# Side-chain variants of a minibinder against PdxT

The target is PdxT, a subunit of pyridoxal 5'-phosphate synthase: MRIAILALQGAFAEHRQTLQKMGIETFLVRNLSDWRQPKDGLVIPGGESTTMMRLVRDLGLYEPIRRDIIDGLPTFGTCAGLIMLDGEHLGTMSIDVRRNAYGRQLGSFVTRAEMRGVGKVSMVFIRAPYINKVGKDCEALAIVDGHIVAARQGDQLVTSFHPELSDETAVHQYFIDMCQDRAKRK

The starting design is a 68-residue minibinder: NNNMTPAERQAKIKELRVELADIKADKAQQIAILKATTSKKDARIDRKIIRIYSIEIADVEKYIAKLQ

Here is the predicted structure of the unmutated complex.
């Protein structure tokens, strides 16, 4: 099992640490040559989505990543990584994303809430987006304060919050289980 | 970068400077929260949040520098 972590900017080190603690092999993707390595899944960490999209395009990563996700590569986007999967960015997930939640984003907060298929988890929100509406083939997995904060479409998983900043591994384990299930279908 | 007019580039820089100021303000608020925190578990999370804000500030500053 090898998981690619998009490492162009943002908070990729914490995802790597969480997966390493779970015994999962990871590698960083900083260019197209890194992307061409064999992989069983992709993590798109938090950061700044406009800057990240520009880097993805400038480095020639946009079409290779998008194509592999469409072809069924399991993908996990957190915070800005959630934005990256929407119709205005990579366009692979049917989610309607709201940035700067509530129009005047509160800085950060921590809560515990239920995530379908995972259980009760600690959720660290940092200037987080939320999902206003999911499309036909997309399922909401968590709702906090009336907003969708986690969703799944096929082998694509997104969270508004940063599971990599808690001491818990349950959300990452849910993603790894998705990767293992995909490998069985191949 | 090559796809922007000079006016579009300056407008983008201005937008990024507003965002940068907002992130710096949120970081300062989080530092104040950390100083008031008595729980060791909460303090660990607060420090991780502060580190994420620092990373975001650096990323935005780097992008502004590239546009200049």
């Amino acid at each position: 099992m090898r998981i690619a972590i998009l490492a162009l900017q943002g908070a990729f080190a914490e995802h790597r640490q969480t997966l390493q603690k779970m015994g999962i092999e990871t590698f960083l993707v900083r260019n197209l040559s890194d992307w061409r390595q064999p992989k069983d899944g992709l993590v798109i960490p938090g950061g700044e989505s406009t800057t990240m999209m520009r880097l993805v395009r400038d480095l020639g990563l946009y079409e290779p990543i998008r194509r592999d996700i469409i072809d069924g590569l399991p993908t996990f986007g957190t915070c800005a990584g959630l934005i990256m999967l929407d119709g205005e960015h990579l366009g692979t997930m049917s989610i309607d994303v709201r940035r700067n939640a509530y129009g005047r984003q509160l800085g950060s907060f921590v809560t515990r809430a239920e995530m379908r298929g995972v259980g009760k988890v600690s959720m660290v929100f940092i200037r987080a987006p939320y999902i206003n509406k999911v499309g036909k083939d997309c399922e909401a997995l968590a709702i906090v304060d009336g907003h969708i904060v986690a969703a799944r479409q096929g082998d694509q998983l997104v969270t508004s919050f940063h599971p990599e900043l808690s001491d818990e591994t349950a959300v990452h384990q849910y993603f790894i289980d998705m990767c293992q299930d995909r490998a069985k279908r191949k | 970068n090559n796809n922007m007019t000079p006016a579009e580039r300056q407008a983008k820089i201005k937008e990024l400077r507003v965002e940068l100021a907002d992130i710096k303000a949120d970081k300062a608020q989080q530092i104040a929260i950390l100083k008031a925190t008595t729980s060791k578990k909460d303090a660990r999370i607060d420090r991780k949040i502060i580190r994420i804000y620092s990373i975001e500030i650096a990323d935005v500053e780097k992008y502004i520098a590239k546009l200049q």

The binder lays two helices across a site made of target loops, strands and helices. On binder helix 2, Ile49, Ile52 and Tyr53 cover a nonpolar patch around target Ile126, while later residues reach target Gln9, Gly10 and Arg54. From helix 1, Asp26 forms a salt bridge with target Arg127, and Gln30 hydrogen-bonds to target Ser108.

All structures and binding outcomes here are predictions, with no affinity measurements behind them. Each trial mutates the template, meaning the best design so far, and is compared with it.

## 1. Met4Phe and Ile45Thr

Binder Met4, in the N-terminal loop, only grazes target Arg54, and Ile45 on helix 2 lightly touches target Val110 and Val124. The pair is predicted to be neutral, so the template stays. Phe4 finds no lasting partner and Thr45 just brushes Val110. Neither original residue seems to have had much contact to lose.

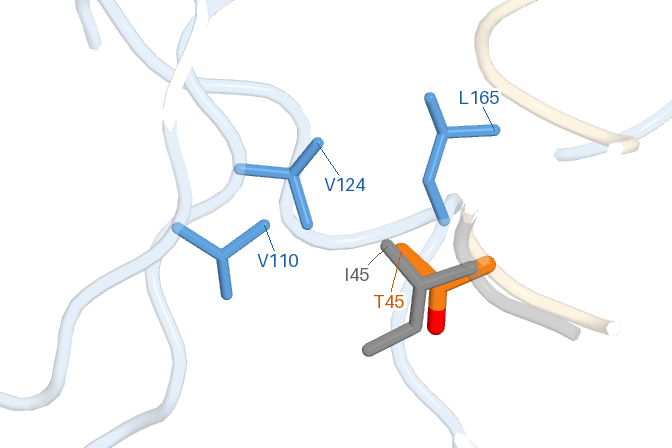
Ile45Thr near target Val110, Val124 and Leu165, with the old side chain in gray, the new one in orange and target residues in blue. Each close-up shows one of several predicted models, with close polar atoms joined by dashes; the text counts only contacts that most of the models share.

## 2. Arg44Lys and Glu56Asp

On helix 2, Arg44 forms a salt bridge with target Asp167, while Glu56 skims target Gly47 and Arg127. These mutations are expected to leave affinity about the same and are not kept. Lys44 preserves the bridge, Asp56 still skims Gly47, and binder Asp59 gains a hydrogen bond to target Gln9. Conserving both charges probably limits the effect.

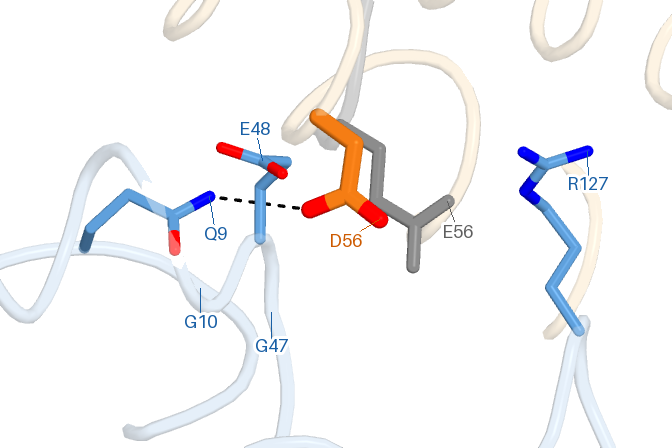
Glu56Asp with target Gln9, Gly10, Gly47, Glu48 and Arg127.

## 3. Asp22Glu

Asp22 on helix 1 scarcely reaches target Arg127. Lengthening it is predicted to be neutral, and the template is unchanged. Glu22 does form salt bridges with target Arg104 and Arg127, but the cost of desolvating and ordering these flexible side chains may cancel the attraction.

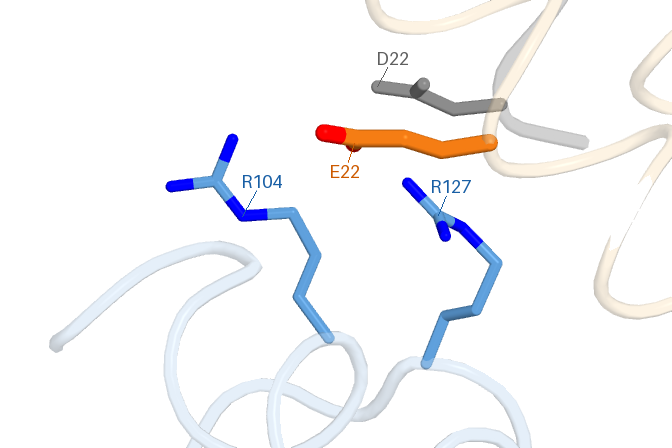
Asp22Glu beside target Arg104 and Arg127.

## 4. Met4Asp and Ile45Leu

Binder Met4 has only a glancing contact with target Arg54, as does Ile45 with target Val110 and Val124. This combination is expected to enhance affinity and becomes the template. Asp4 has no stable target contact, whereas Leu45 settles against target Val124 and Leu165. Moving the branch point outward may fit this nonpolar surface better, although the trial does not separate the two mutations.

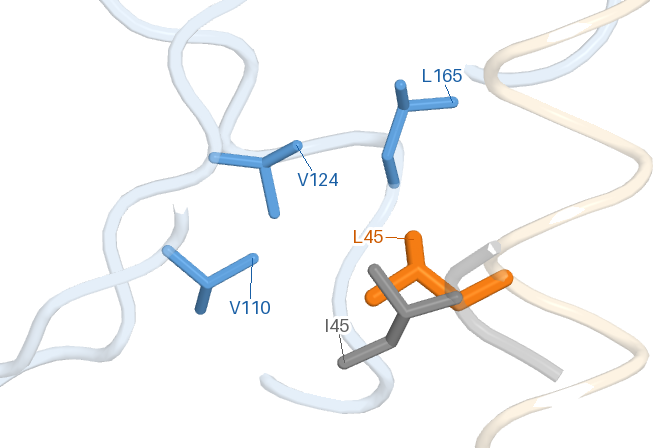
Ile45Leu with target Val110, Val124 and Leu165.

## 5. Lys48Tyr

Lys48 on helix 2 lies against target Leu165. The tyrosine variant is expected to be a much weaker binder and is dropped. It cannot be placed reliably on the target, so its contacts are unknown. A rigid ring may not fit where a flexible chain does, and losing a positive charge near target Asp167 could also matter.

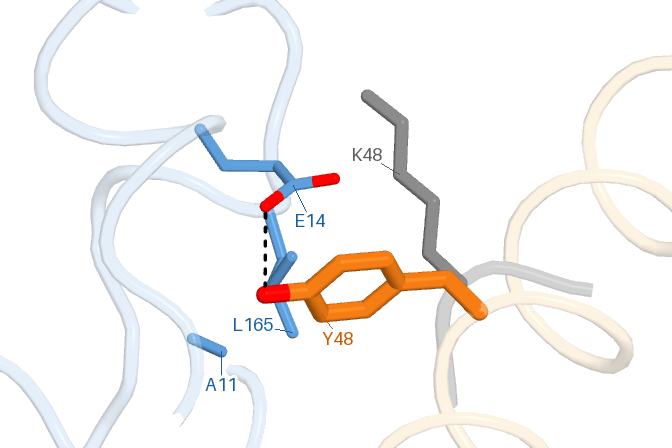
Lys48Tyr with target Ala11, Glu14 and Leu165.

## 6. Arg44Ala

This mutation removes the binder side chain that pairs with target Asp167 from position 44. It is predicted to be neutral, and the template retains arginine. Ala44 makes no persistent contact, which suggests that this salt bridge contributes little net binding energy.

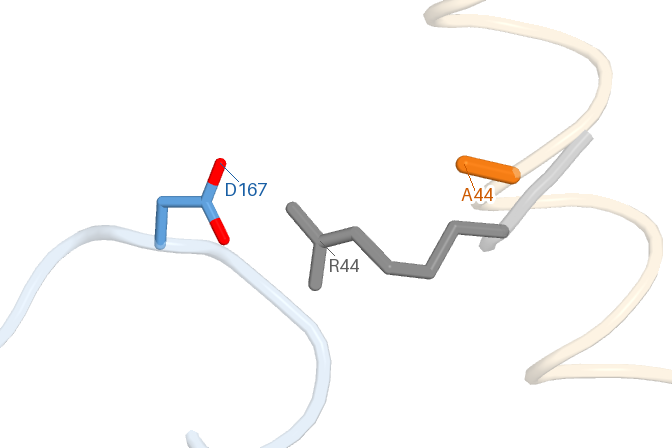
Arg44Ala opposite target Asp167.

## 7. Tyr63Phe

In the current template, Tyr63 near the end of helix 2 rests on target Thr50. Removing its hydroxyl is expected to make little difference to affinity, so tyrosine stays. Phe63 lies against target Thr51 and Arg54 instead. The ring seems able to find comparable packing without the polar group.

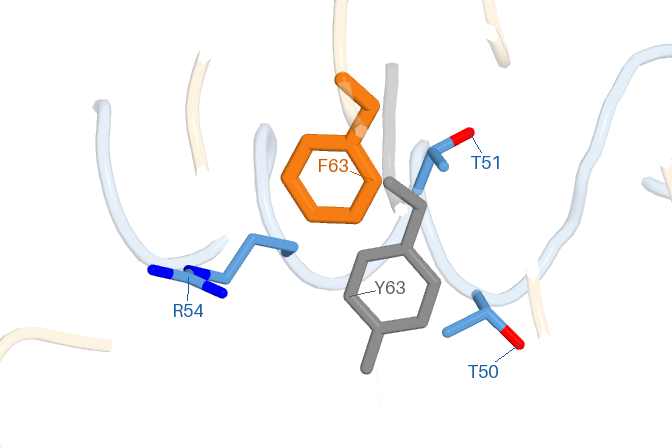
Tyr63Phe alongside target Thr50, Thr51 and Arg54.

## 8. Asp59Met

Asp59 on helix 2 sits against target Gln9 and Glu48. Methionine here is predicted to be beneficial and is carried forward. Met59 keeps those neighbours and extends to target Gly10, Gly47, Thr51 and Met52. It probably fills a recess that aspartate cannot, while also removing a negative charge next to Glu48.

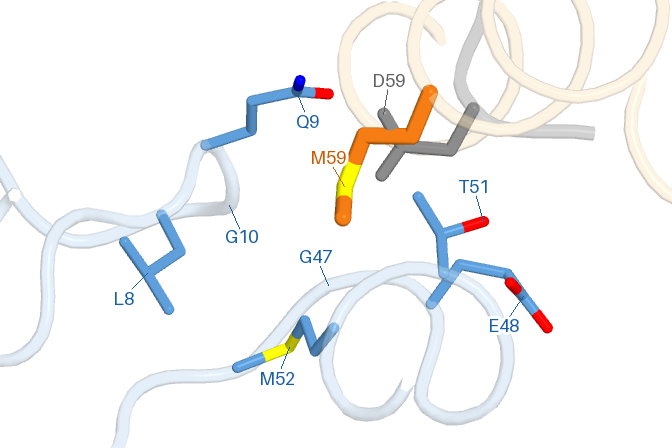
Asp59Met among target Leu8, Gln9, Gly10, Gly47, Glu48, Thr51 and Met52.

## 9. Glu56Met

Binder Glu56 now contacts target Gly47 and forms a salt bridge with target Arg127. The methionine variant is expected to be a stronger binder and takes over as template. Met56 gives up the bridge and stays against Gly47, so the contacts alone do not explain the gain. Covering a glycine may simply cost less with a nonpolar chain than with a carboxylate that must shed water.

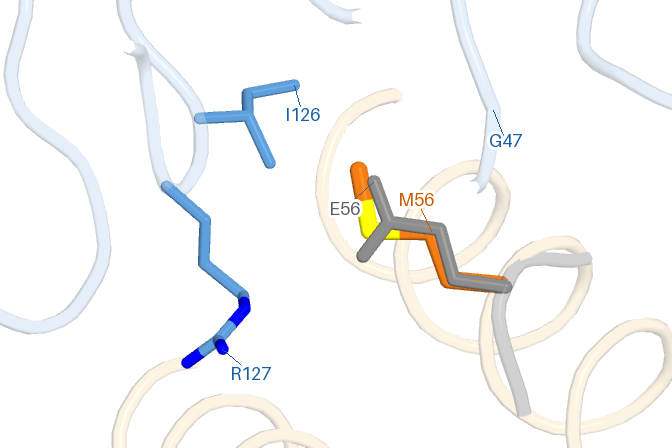
Glu56Met near target Gly47, Ile126 and Arg127.

## 10. Ile52Ala

Ile52, midway along helix 2, nestles against target Ile126 and Leu165. Truncating it is expected to reduce affinity sharply, and isoleucine is retained. Ala52 hardly reaches Ile126. Further away, binder Glu19, Met56 and Met59 lose their respective contacts with target Glu48, Gly47 and Gly10. Ile52 therefore looks like a hydrophobic anchor that helps seat the whole binder.

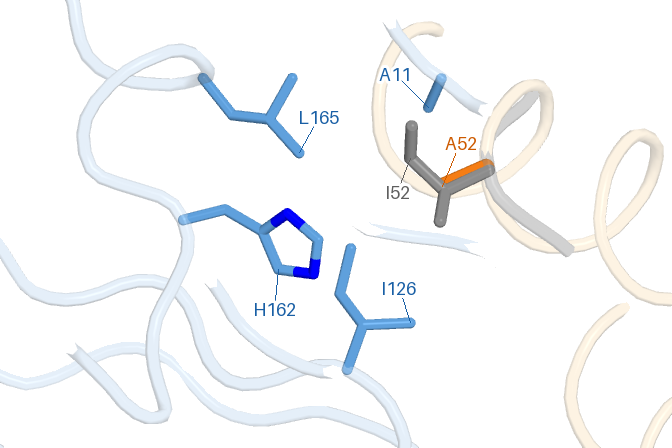
Ile52Ala with target Ala11, Ile126, His162 and Leu165.

## 11. Met56Ile

Binder Met56 lies over target Gly47. Isoleucine in its place is predicted to be deleterious and is not adopted. Ile56 touches both Gly47 and Glu48 of the target, but binder Glu19 loses Glu48 and binder Tyr63 loses target Thr51. A side chain branched close to the backbone may disturb neighbouring packing in a way methionine avoids.

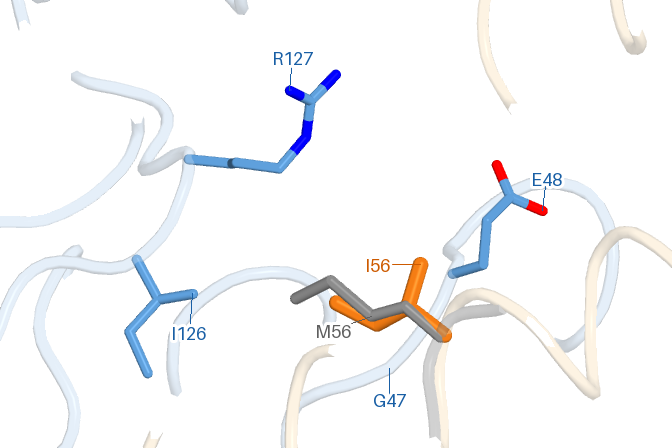
Met56Ile beside target Gly47, Glu48, Ile126 and Arg127.

## 12. Met56Ala

The same methionine over target Gly47 is now cut to a methyl group. This variant is expected to be a far weaker binder, so Met56 stays. Ala56 has no steady partner, and binder Met59 loses target Gly10 and Met52. Binder Ile49 and Ile52 gain contacts with target Ser108 and Ala11, respectively, apparently without compensating. Position 56 seems to need enough length to reach the target.

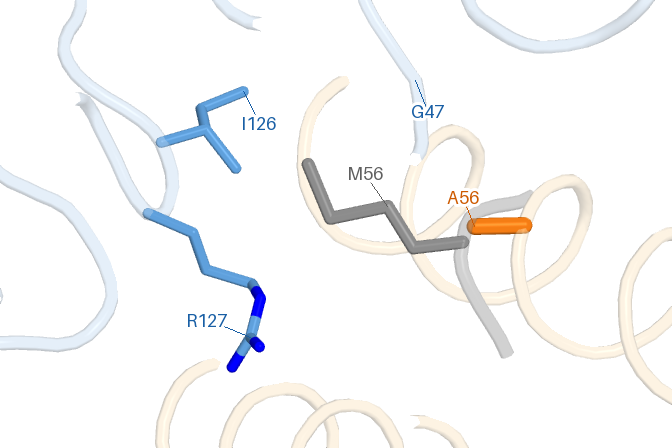
Met56Ala with target Gly47, Ile126 and Arg127.

## 13. Asp22Glu, Leu45Met and Lys62Ser

In this template, binder Leu45 rests on target Val110 and Val124. Asp22 only brushes target Arg127, and Lys62 on helix 2 does the same with target Gln9. Together the mutations are expected to enhance affinity, and all three enter the template.

Glu22 forms a salt bridge with Arg127, Met45 leans on Val124, and Ser62 remains marginal to Gln9. The bridge could help, but Asp22Glu alone is predicted to be neutral in the earlier background of trial 3, so no single mutation can take the credit.

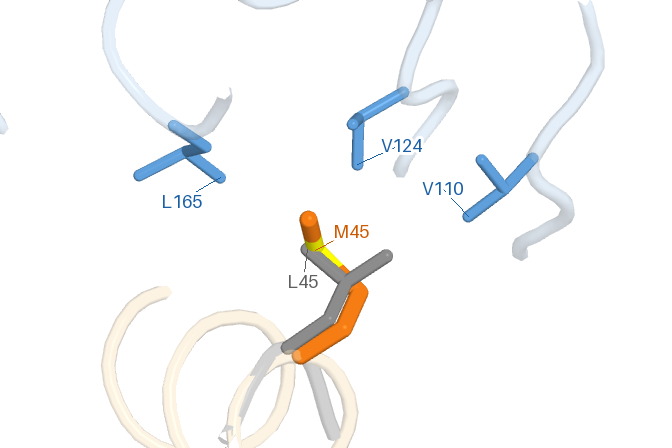
Leu45Met near target Val110, Val124 and Leu165.

## 14. Met59Ser

Binder Met59 is surrounded by target Gln9, Gly47, Glu48, Thr51 and Met52. Serine is expected to reduce affinity and is set aside. Ser59 makes only faint contact with Gln9, Glu48 and Thr51, while binder Glu19 and Tyr63 come away from Glu48 and Thr51, respectively. The small polar side chain probably leaves the recess unfilled, suggesting that methionine offers more than the absence of charge.

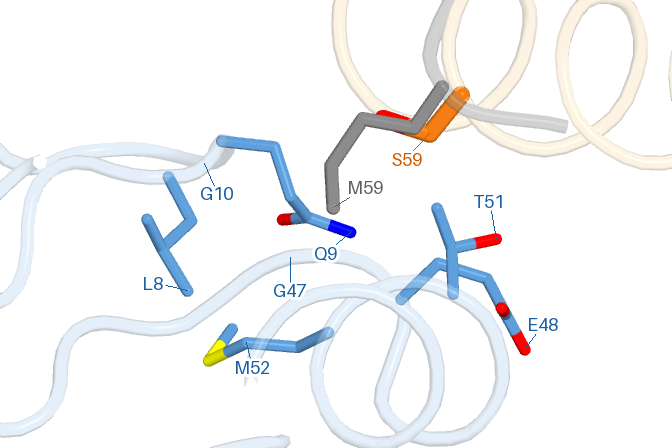
Met59Ser among target Gln9, Gly47, Glu48, Thr51 and Met52.

## 15. Met45Ser, Val60Leu and Tyr63Trp

Along helix 2, Met45 contacts target Val124, Val60 meets target Glu48, and Tyr63 covers target Thr50, Thr51 and Arg54. The triple mutation is predicted to be strongly deleterious, and the template stands. No dependable binding arrangement emerges for this variant. Lost nonpolar packing at 45 or crowding at 60 and 63 is plausible, but these effects cannot be separated.

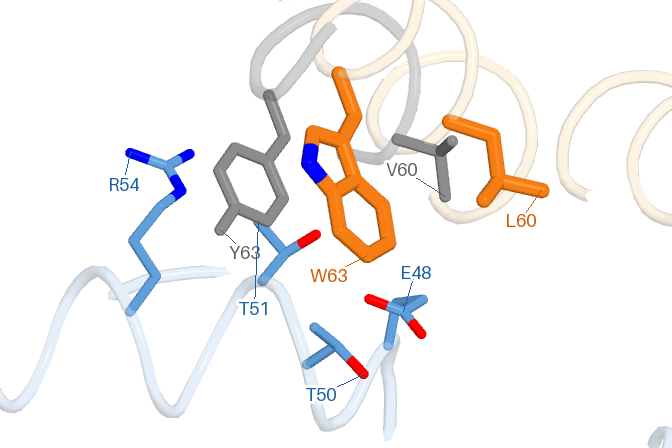
Tyr63Trp and Val60Leu with target Glu48, Thr50, Thr51 and Arg54.

## 16. Met59Tyr

An aromatic side chain replaces binder Met59, which spans target Gln9, Gly47, Glu48, Thr51 and Met52. The change is expected to reduce affinity greatly and is not kept. Tyr59 hydrogen-bonds to the backbone of target Leu8 and contacts Gln9 and Thr51, but lacks methionine's other partners. Binder Met56 also loses Gly47. The ring is probably too rigid to follow the recess, and the hydrogen bond appears not to repay the lost packing.

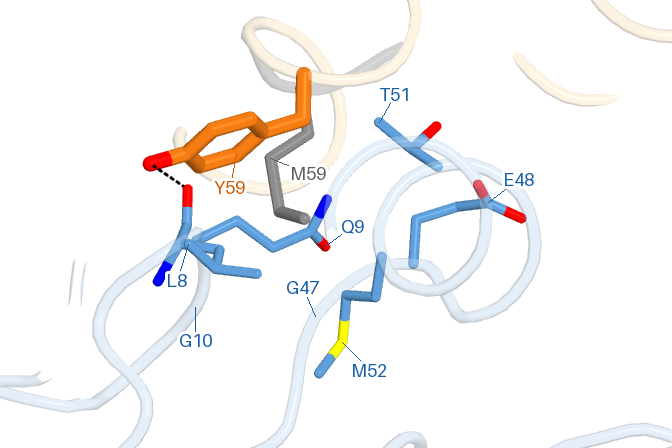
Met59Tyr with target Leu8, Gln9, Gly47, Glu48, Thr51 and Met52.

## The final design and what the target favors

The best design overall comes from trial 13: NNNDTPAERQAKIKELRVELAEIKADKAQQIAILKATTSKKDARMDRKIIRIYSIMIAMVESYIAKLQ

Relative to the start it carries Met4Asp, Asp22Glu, Ile45Met, Glu56Met, Asp59Met and Lys62Ser, and it is expected to be a much stronger binder. Its interface is modelled with confidence.

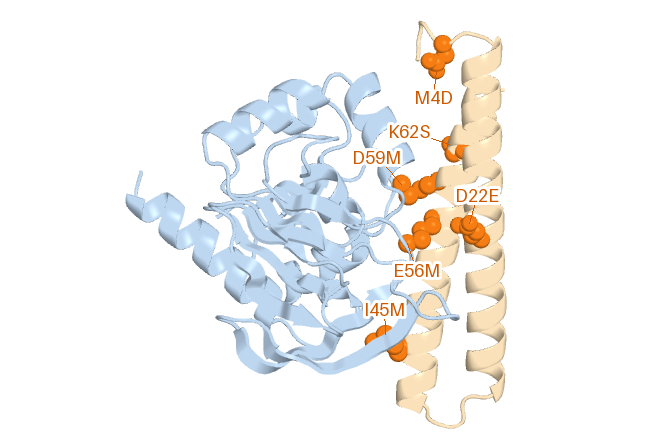
The whole final complex, with the target in pale blue, the binder in pale orange and side chains that differ from the start as orange spheres.

The predictions favor a well-fitted nonpolar face on binder helix 2. Position 52 needs hydrophobic bulk against target Ile126 and Leu165. Positions 56 and 59 do best with long, flexible methionines, one over target Gly47 and the other between target Gln9 and Met52. Position 48 strongly prefers lysine to tyrosine. In the final model, that lysine lies along target Leu165, hydrogen-bonds to its backbone and pairs with target Asp167.

Leucine or methionine appears to suit position 45 near target Val124, though that evidence comes only from combined mutations, and position 63 accepts tyrosine or phenylalanine. Binder Ile49 and Tyr53 on target Ile126 persist from start to finish, as do the salt bridges from binder Asp26 to target Arg127 and binder Arg51 to target Glu14, but none is tested directly.

The predictions argue against small side chains at 52, 56 and 59, branching near the backbone at 56, and tyrosine at 48 or 59. They respond little to adding or removing salt bridges alone at 22 or 44, and favor side chains whose length and shape match the target's surface.